# Redesigning a nanobody against a bacterial Peptidase S12 Pab87-related C-terminal domain

The target is the bacterial Peptidase S12 Pab87-related C-terminal domain-containing protein, or one domain of it.

Target sequence: MRIDSKIYDAYVGQYELAPDFIITVSKEDNRLVAQAPGHPKIELLPESEIEFFVKEYDAQIMFVWSRNGEVTHSTIRLNGREAQAKKIK

Starting nanobody, numbered sequentially along the chain as shown: QVQLQESGGGLVQPGGSLRLSCAASGSTIDDNLTGWYRQVPGKERELVATIFGDGNTYFADSARGRFTISRGNAKNTVYLQMNNLKPEDTAVYYCWSLDIFTGSSKTWGQGTQVTVSS

The structures and binding outcomes described here were all computed by a structure prediction model, not measured in a laboratory.

1. The first round made one mutation, S104E, in the binder's third binding loop, CDR3. Ser104 sat at the edge of the interface, with only marginal contact to the target's Ala18 and Pro19. The mutation replaces a small, neutral side chain with a longer, negatively charged one. With S104E applied, contact with the target was predicted to persist essentially unchanged, so the starting design remained the running best and the mutation was not carried forward. Glu104 made the same glancing approach to Ala18 and Pro19 that the serine had made. The likely reason is that the side chain at this position has too little contact with the target for its size or charge to matter much.

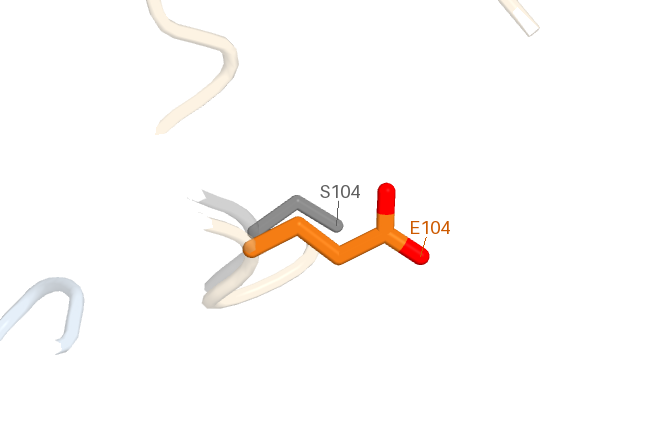
Close-up of S104E, with the old side chain in gray and the new one in orange; target residues are blue in these views, but none is close enough to be drawn here. The close-ups each come from a single predicted structure, whose polar contacts are dashed; only those that persist from model to model count as bonds in the text.

2. This round combined three mutations: F52V in CDR2, and G103N and K106Y in CDR3. In the running best, Phe52 packed against the target's Tyr57, while Gly103 lay near Leu17, Ala18 and Pro19 with little real contact. Lys106 did more. Its backbone and its side chain each hydrogen-bonded to the target's Asp20, and it also packed against Asp20 and Phe21. With all three mutations in place, the binder plausibly binds the target much worse, according to the model, and the set was dropped. The model reached no reliable placement for the new side chains, so there are no new contacts to compare. One plausible contributor is the loss of lysine's positive charge beside the acidic Asp20, but the three changes were made together and their effects cannot be separated.

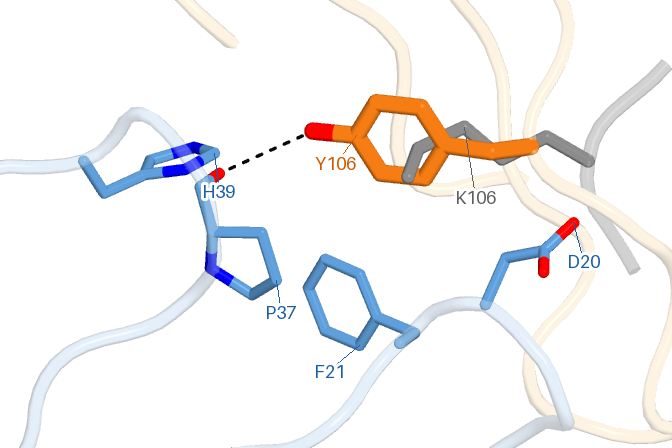
Close-up of K106Y, with the target's Asp20, Phe21, Pro37 and His39.

3. Next came N56K, in CDR2. Asn56 packed against the target's Tyr57, close to the acidic residues Glu56 and Asp58. Lysine is longer and positively charged. As long as N56K is included, the binder is expected to track the running best closely, neither clearly ahead nor behind, and the starting design was kept. The modelled Lys56 retained the contact with Tyr57 and added one with the target's Glu56, while the binder's Lys106, elsewhere in the interface, no longer packed against Phe21. The attraction between lysine and glutamate may have been offset by that loss, though the contacts alone cannot settle the matter.

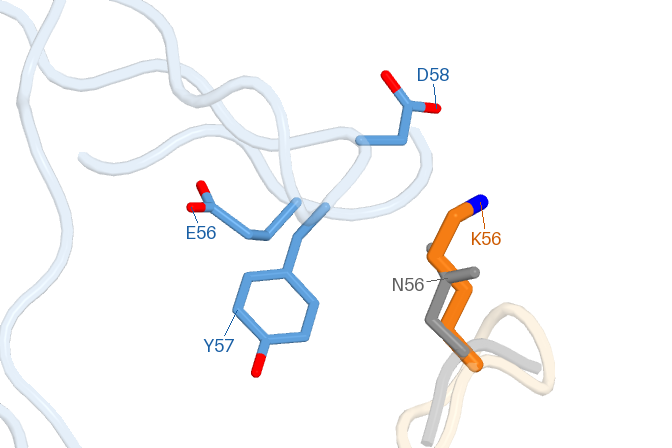
Close-up of N56K, with the target's Glu56, Tyr57 and Asp58.

4. The fourth round tested F101L in CDR3. Phe101 packed against a strand of the target, touching Arg81, Glu82 and Ala83. Leucine is also nonpolar, but it is smaller and has no aromatic ring. Predicted binding to the target under F101L was severely impaired, and the phenylalanine stayed. No dependable arrangement emerged for Leu101, so its contacts cannot be described. The result suggests that a greasy side chain is not enough at this position, and that the breadth of an aromatic ring matters against this strand.

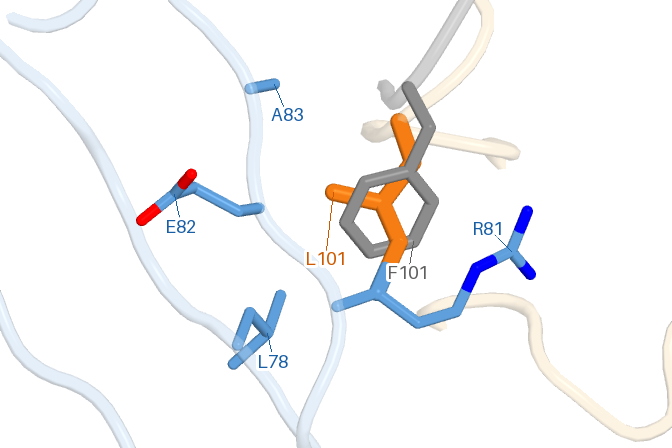
Close-up of F101L, with the target's Leu78, Arg81, Glu82 and Ala83.

5. D54N, in CDR2, exchanged an acid for its neutral amide of nearly the same size. The side chain of Asp54 hydrogen-bonded to the backbone of the target's Asp58, and the residue also packed against Asn79. It was D54N alone whose consequences were computed in this round, and predicted binding improved plainly. The mutant became the running best. Asn54 hydrogen-bonded instead to the backbone of the target's Tyr57 and packed against both Leu78 and Asn79. Nearby, the binder's Asp31 gained a hydrogen bond to the target's Asn79, and the side chain of its Asn56 gained one to the backbone of Tyr57. A likely reason is that asparagine keeps the small, polar character of the old residue while removing a negative charge close to the target's own Asp58.

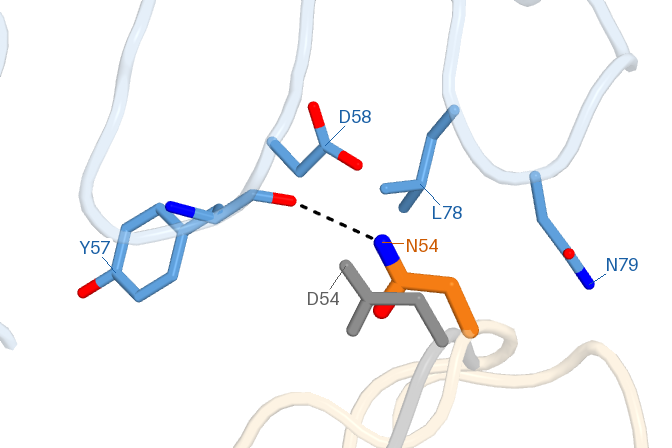
Close-up of D54N, with the target's Tyr57, Asp58, Leu78 and Asn79.

6. G53P changed the neighboring CDR2 residue in the design that now carried Asn54. Gly53 has no side chain to offer, and its one listed contact was a hydrogen bond from its backbone to the target's Asn79. With G53P taken on, the binder's engagement with the target is likely to be greatly enhanced, by the model's estimate, and the mutation was carried forward. Pro53 packed against Leu78 and Asn79. In exchange, the model lost the backbone hydrogen bond and also the one between the binder's Asp31 and Asn79. The gain may come from proline's nonpolar ring covering Leu78, perhaps helped by its stiffening of the loop.

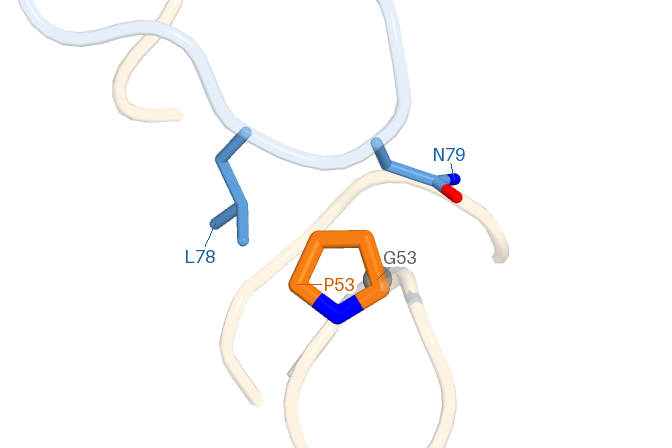
Close-up of G53P, with the target's Leu78 and Asn79.

7. P53A then changed the same position again, replacing the proline that packed against Leu78 and Asn79 with the smallest side chain after glycine. When P53A is applied, contact with the target should weaken substantially, the model predicts, and Pro53 was retained. Ala53 only grazed Leu78 and Asn79. The effects spread to its neighbors: Asn54 no longer packed against Asn79, and Asn56 stopped packing against the target's Tyr57, with its hydrogen bond moving from the backbone of Tyr57 to that of Glu56. Alanine is probably too small to fill the space that proline occupied.

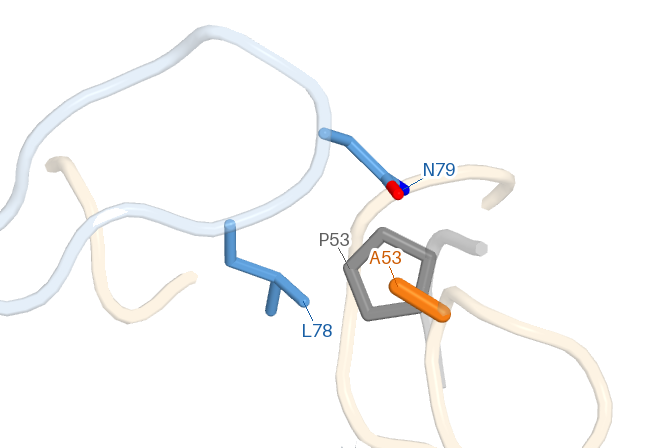
Close-up of P53A, with the target's Leu78 and Asn79.

8. Three mutations came together here: P53N and N54L in CDR2, and K106Y in CDR3. Pro53 packed against Leu78 and Asn79. Asn54 hydrogen-bonded to the backbone of Tyr57 and packed against Asn79, and Lys106 held Asp20 through both its backbone and its side chain while packing against Asp20 and Phe21. With this trio in place, the binder plausibly binds the target far worse, again as a prediction, and none of it was kept. The new residues had no trustworthy modelled positions. The set removes a nonpolar ring, a polar amide and a positive charge at once, any of which might matter, and the round cannot say which did.

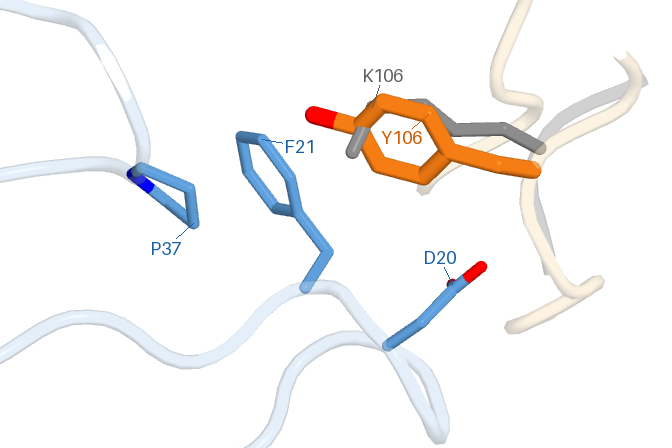
Close-up of K106Y, with the target's Asp20, Phe21 and Pro37.

9. The next combination was P53Y in CDR2 with L98F and S105G in CDR3. Pro53 packed against Leu78 and Asn79, Leu98 packed against the target's Phe21, and Ser105 made only slight contact with Ala18, Pro19 and Asp20. As long as these three mutations are included, the binder is predicted to fall far short of the running best, which therefore stood. The model gave no firm placement for any of the replacements. Both larger aromatic residues may have been hard to fit where compact side chains had been, but this remains a guess, since no mutation was tested by itself.

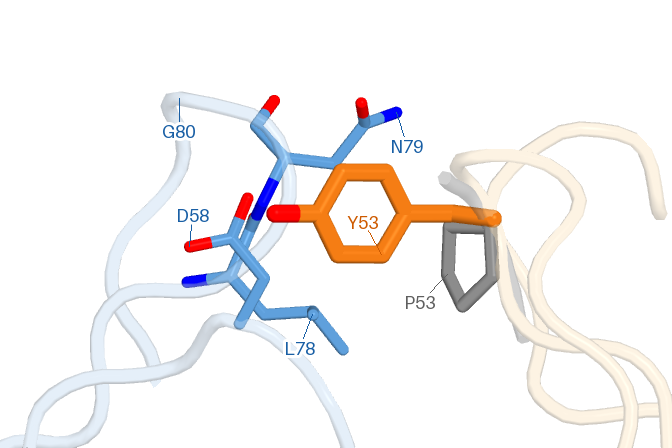
Close-up of P53Y, laid onto the earlier design's pose, with the target's Asp58, Leu78, Asn79 and Gly80.

10. F52I returned to CDR2, where Phe52 packed against the target's Tyr57. Isoleucine is nonpolar too, but branched and not aromatic. Predicted binding to the target under F52I was impaired, plainly though not drastically, and Phe52 was kept. Ile52 still reached Tyr57, so the direct contact survived. The losses were next door, where Asn54 no longer packed against Asn79 and Asn56 lost both its packing against Tyr57 and its hydrogen bond to that residue's backbone. Isoleucine may simply be a poorer partner for Tyr57 than a flat aromatic ring.

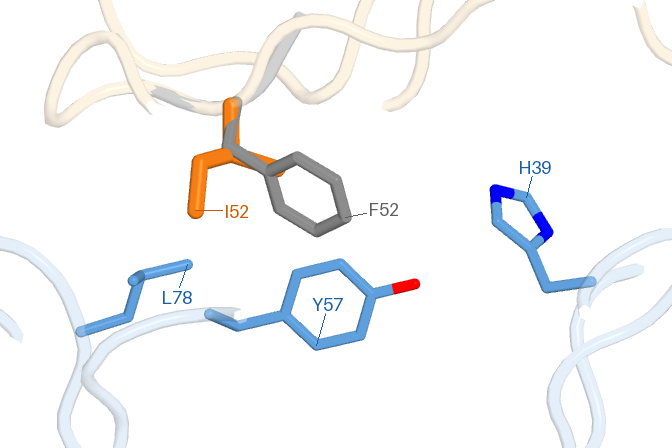
Close-up of F52I, with the target's His39, Tyr57 and Leu78.

11. S105V replaced a small polar residue in CDR3 with a bulkier, nonpolar one. Ser105 lay near Ala18, Pro19 and Asp20 without pressing closely on any of them. It was S105V alone whose consequences were computed, and predicted binding worsened greatly, so the serine remained. Val105 actually made fuller contact than its predecessor, packing against Pro19 and Asp20. The listed contacts therefore do not explain the drop. Valine's extra bulk and lack of polarity may suit this spot poorly, even though it touches more of the target.

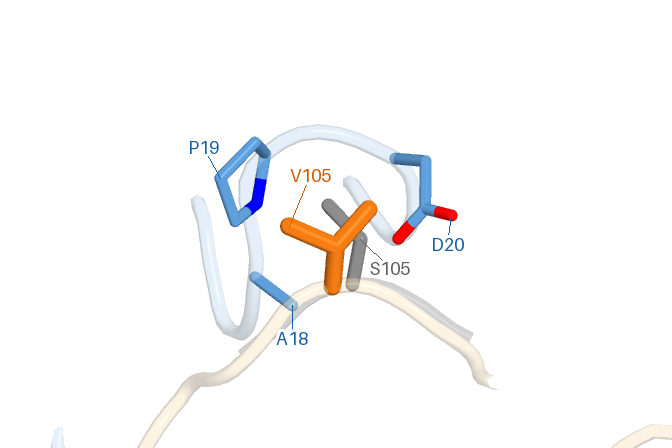
Close-up of S105V, with the target's Ala18, Pro19 and Asp20.

12. F52M tried another nonpolar side chain in place of Phe52 and its packing against Tyr57, this time a long and flexible one. If the binder takes on F52M, its engagement with the target will likely be impaired, to a clear but not extreme degree, and the running best was unchanged. Met52 still packed against Tyr57, while the binder's Asn56 lost its hydrogen bond to the backbone of that residue. As with isoleucine, reaching Tyr57 was apparently not enough, which fits a preference for an aromatic ring at position 52.

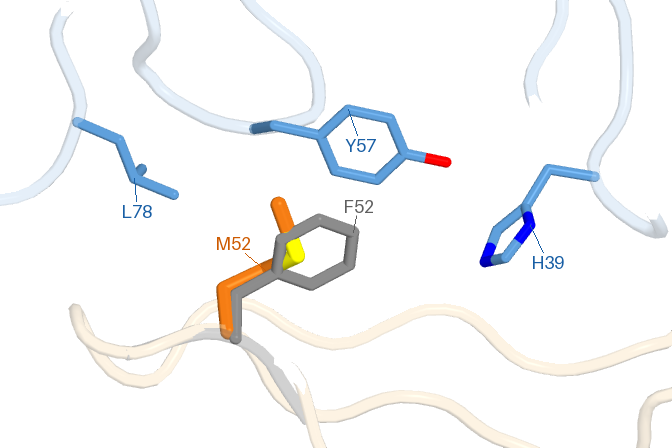
Close-up of F52M, with the target's His39, Tyr57 and Leu78.

13. N54Y put a large aromatic residue where Asn54 had hydrogen-bonded to the backbone of Tyr57 and packed against Asn79. When N54Y is applied, contact with the target should weaken markedly, according to the prediction, and Asn54 stayed in the design. Tyr54 packed against the target's Asp58 instead. The binder's Asn56 was disturbed as well, losing its contacts with Tyr57 and forming a hydrogen bond to the backbone of Glu56. Tyrosine is probably too large for a position that a compact polar residue had filled well.

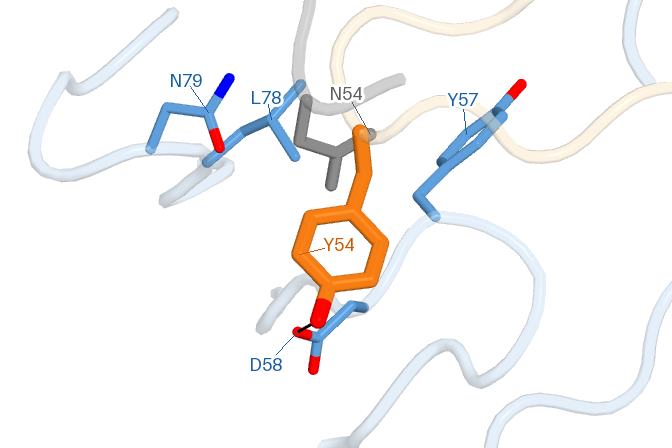
Close-up of N54Y, with the target's Tyr57, Asp58, Leu78 and Asn79.

14. F101R placed a long, positively charged side chain in CDR3 where Phe101 had packed against Arg81, Glu82 and Ala83. With F101R in place, the binder plausibly binds the target much worse, in the model's estimate, and the phenylalanine was retained. Arg101 could not be positioned with any certainty, so no new contacts can be reported. The outcome is in keeping with position 101 needing an aromatic face, which neither arginine nor the leucine tried earlier provides.

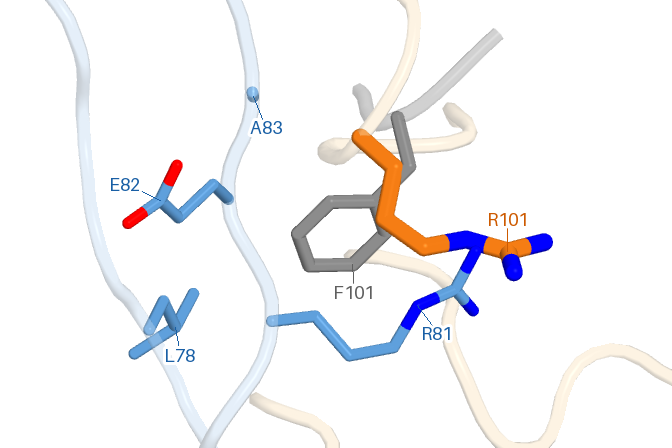
Close-up of F101R, laid onto the earlier design's pose, with the target's Leu78, Arg81, Glu82 and Ala83.

15. T50L altered a CDR2 residue whose side chain hydrogen-bonded to the target's His39. Leucine is larger and entirely nonpolar. As long as T50L is included, the binder is expected to underperform the running best by a wide margin, and Thr50 was kept. The model offered no settled position for Leu50. The simplest explanation is that leucine's side chain cannot form a hydrogen bond, so the link to His39 could not be maintained.

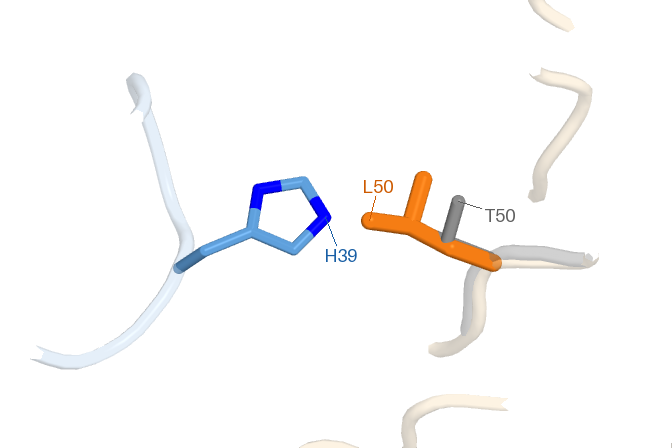
Close-up of T50L, laid onto the earlier design's pose, with the target's His39.

16. This round joined F52W and N56I in CDR2 with F101Y in CDR3. Phe52 packed against Tyr57. Asn56 did the same and hydrogen-bonded to that residue's backbone, and Phe101 packed against Arg81, Glu82 and Ala83. Predicted binding to the target under the three mutations was plainly improved, and all three entered the running best. Trp52 spread across Phe21, His39, Tyr57 and Leu78. Ile56 kept the packing against Tyr57 but not the hydrogen bond. Tyr101 kept all of phenylalanine's contacts and added a side-chain hydrogen bond to the backbone of Leu78. Elsewhere, Asp31 regained its hydrogen bond to Asn79, Thr50 packed against His39, and Pro53 exchanged its packing against Asn79 for a backbone hydrogen bond to it. Tryptophan's larger aromatic surface may have helped, but the credit cannot be divided among the three.

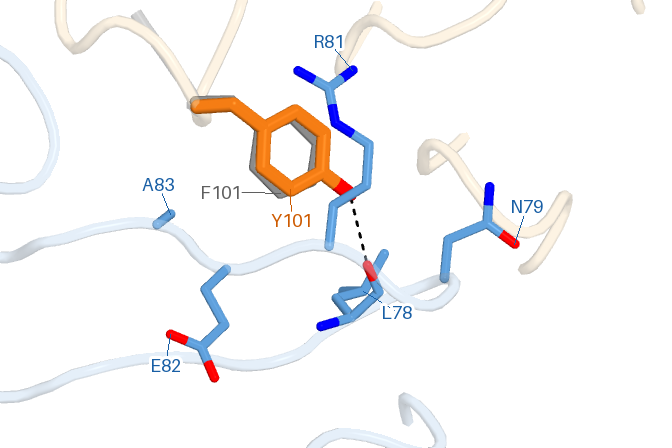
Close-up of F101Y, with the target's Leu78, Asn79, Arg81, Glu82 and Ala83.

17. S105F placed a large aromatic ring at the CDR3 position where Ser105 lightly approached Pro19 and Asp20. It was S105F alone whose consequences were computed, and predicted binding worsened severely, leaving the serine in place. Phe105 had no reliable modelled position. Together with the earlier valine result, this suggests that bulky nonpolar side chains are poorly accommodated here.

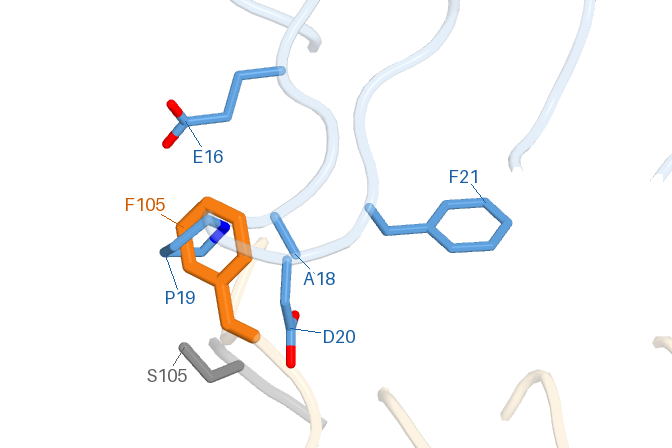
Close-up of S105F, laid onto the earlier design's pose, with the target's Glu16, Ala18, Pro19, Asp20 and Phe21.

18. Three mutations were made at once: W52G and P53V in CDR2, and Y101F in CDR3. Trp52 covered Phe21, His39, Tyr57 and Leu78. Pro53 packed against Leu78 and hydrogen-bonded through its backbone to Asn79, while Tyr101 packed against Arg81, Glu82 and Ala83 and hydrogen-bonded to the backbone of Leu78. If the binder takes on this set, its engagement with the target will likely be badly impaired, and the running best was left as it was. None of the new residues was placed with confidence. Glycine removes the whole tryptophan side chain, which may be a large part of the loss, but the round does not isolate it.

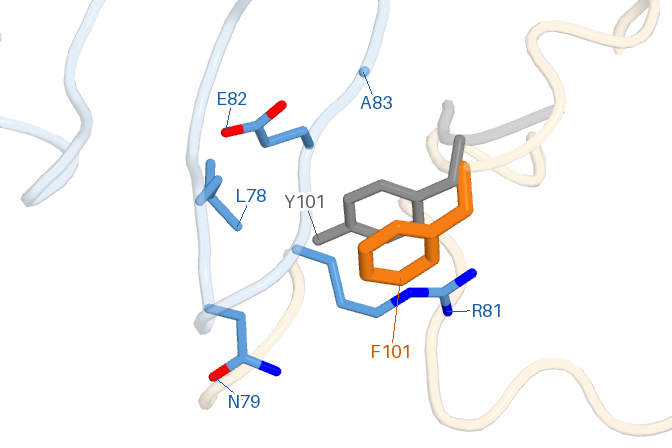
Close-up of Y101F, laid onto the earlier design's pose, with the target's Leu78, Asn79, Arg81, Glu82 and Ala83.

19. Y101L replaced Tyr101, with its packing against Arg81, Glu82 and Ala83 and its hydrogen bond to the backbone of Leu78, by leucine. When Y101L is applied, contact with the target should weaken greatly, the model predicts, and the mutation was not adopted. No well-defined pose was found for Leu101. Leucine has neither the aromatic ring nor the hydroxyl group of tyrosine, and it had also fared badly when it replaced phenylalanine at this position.

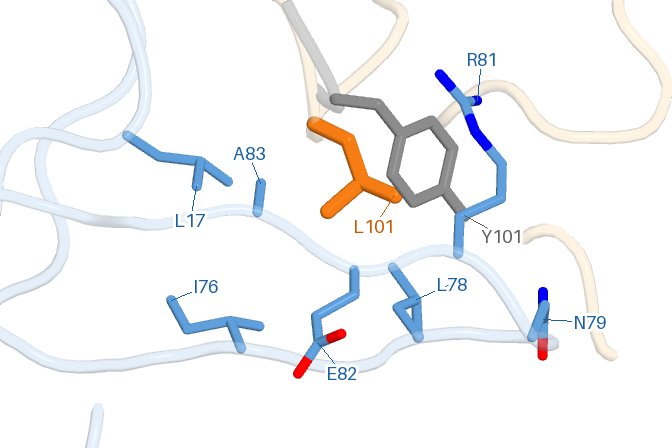
Close-up of Y101L, with the target's Leu17, Ile76, Leu78, Asn79, Arg81, Glu82 and Ala83.

The overall best design is therefore the one reached in round 16. It differs from the start by F52W, G53P, D54N, N56I and F101Y, and its predicted binding is far better than that of the starting nanobody.

Final design: QVQLQESGGGLVQPGGSLRLSCAASGSTIDDNLTGWYRQVPGKERELVATIWPNGITYFADSARGRFTISRGNAKNTVYLQMNNLKPEDTAVYYCWSLDIYTGSSKTWGQGTQVTVSS

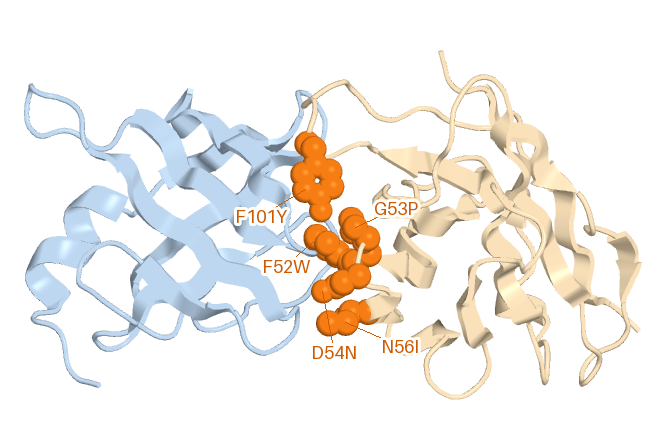
The whole final complex, with the target in pale blue, the binder in pale orange, and the side chains that differ from the start shown as orange spheres.

What this target wants from a binder, as far as the predictions show, is a closely fitted CDR2 and an aromatic anchor in CDR3. At binder position 52, they favor a broad aromatic side chain against the target's Tyr57. Isoleucine and methionine each did worse alone, and tryptophan did well, though only in company. Position 53 favors proline against Leu78 and Asn79. Alanine was much worse by itself, while asparagine, tyrosine and valine failed only within combinations. Position 54 favors a small, neutral, polar residue: asparagine improved on aspartate, and tyrosine was far worse.

At position 101, the predictions favor an aromatic residue against Arg81, Glu82 and Ala83, and they advise against leucine and arginine. Tyrosine may add a useful hydrogen bond, but its advantage over phenylalanine was never isolated. Threonine at position 50 is worth keeping for its hydrogen bond to His39, and serine at position 105 should not give way to valine or phenylalanine. Lysine at position 106 suits the acidic Asp20, and both sets that replaced it with tyrosine did far worse, though other changes were present each time.

Some positions look more forgiving. Glutamate at position 104 and lysine at position 56 changed little, and isoleucine at 56 was accepted as part of a successful set. Asp31, which forms a salt bridge with the target's Arg81, was never varied, nor were Leu33, Leu47, Tyr58 and Ile100, so their contacts are reasons for caution rather than tested rules. The broader lesson is that touching the target is not enough: Val105, Ile52 and Met52 all made contact, yet each was predicted to bind less well than the residue it replaced.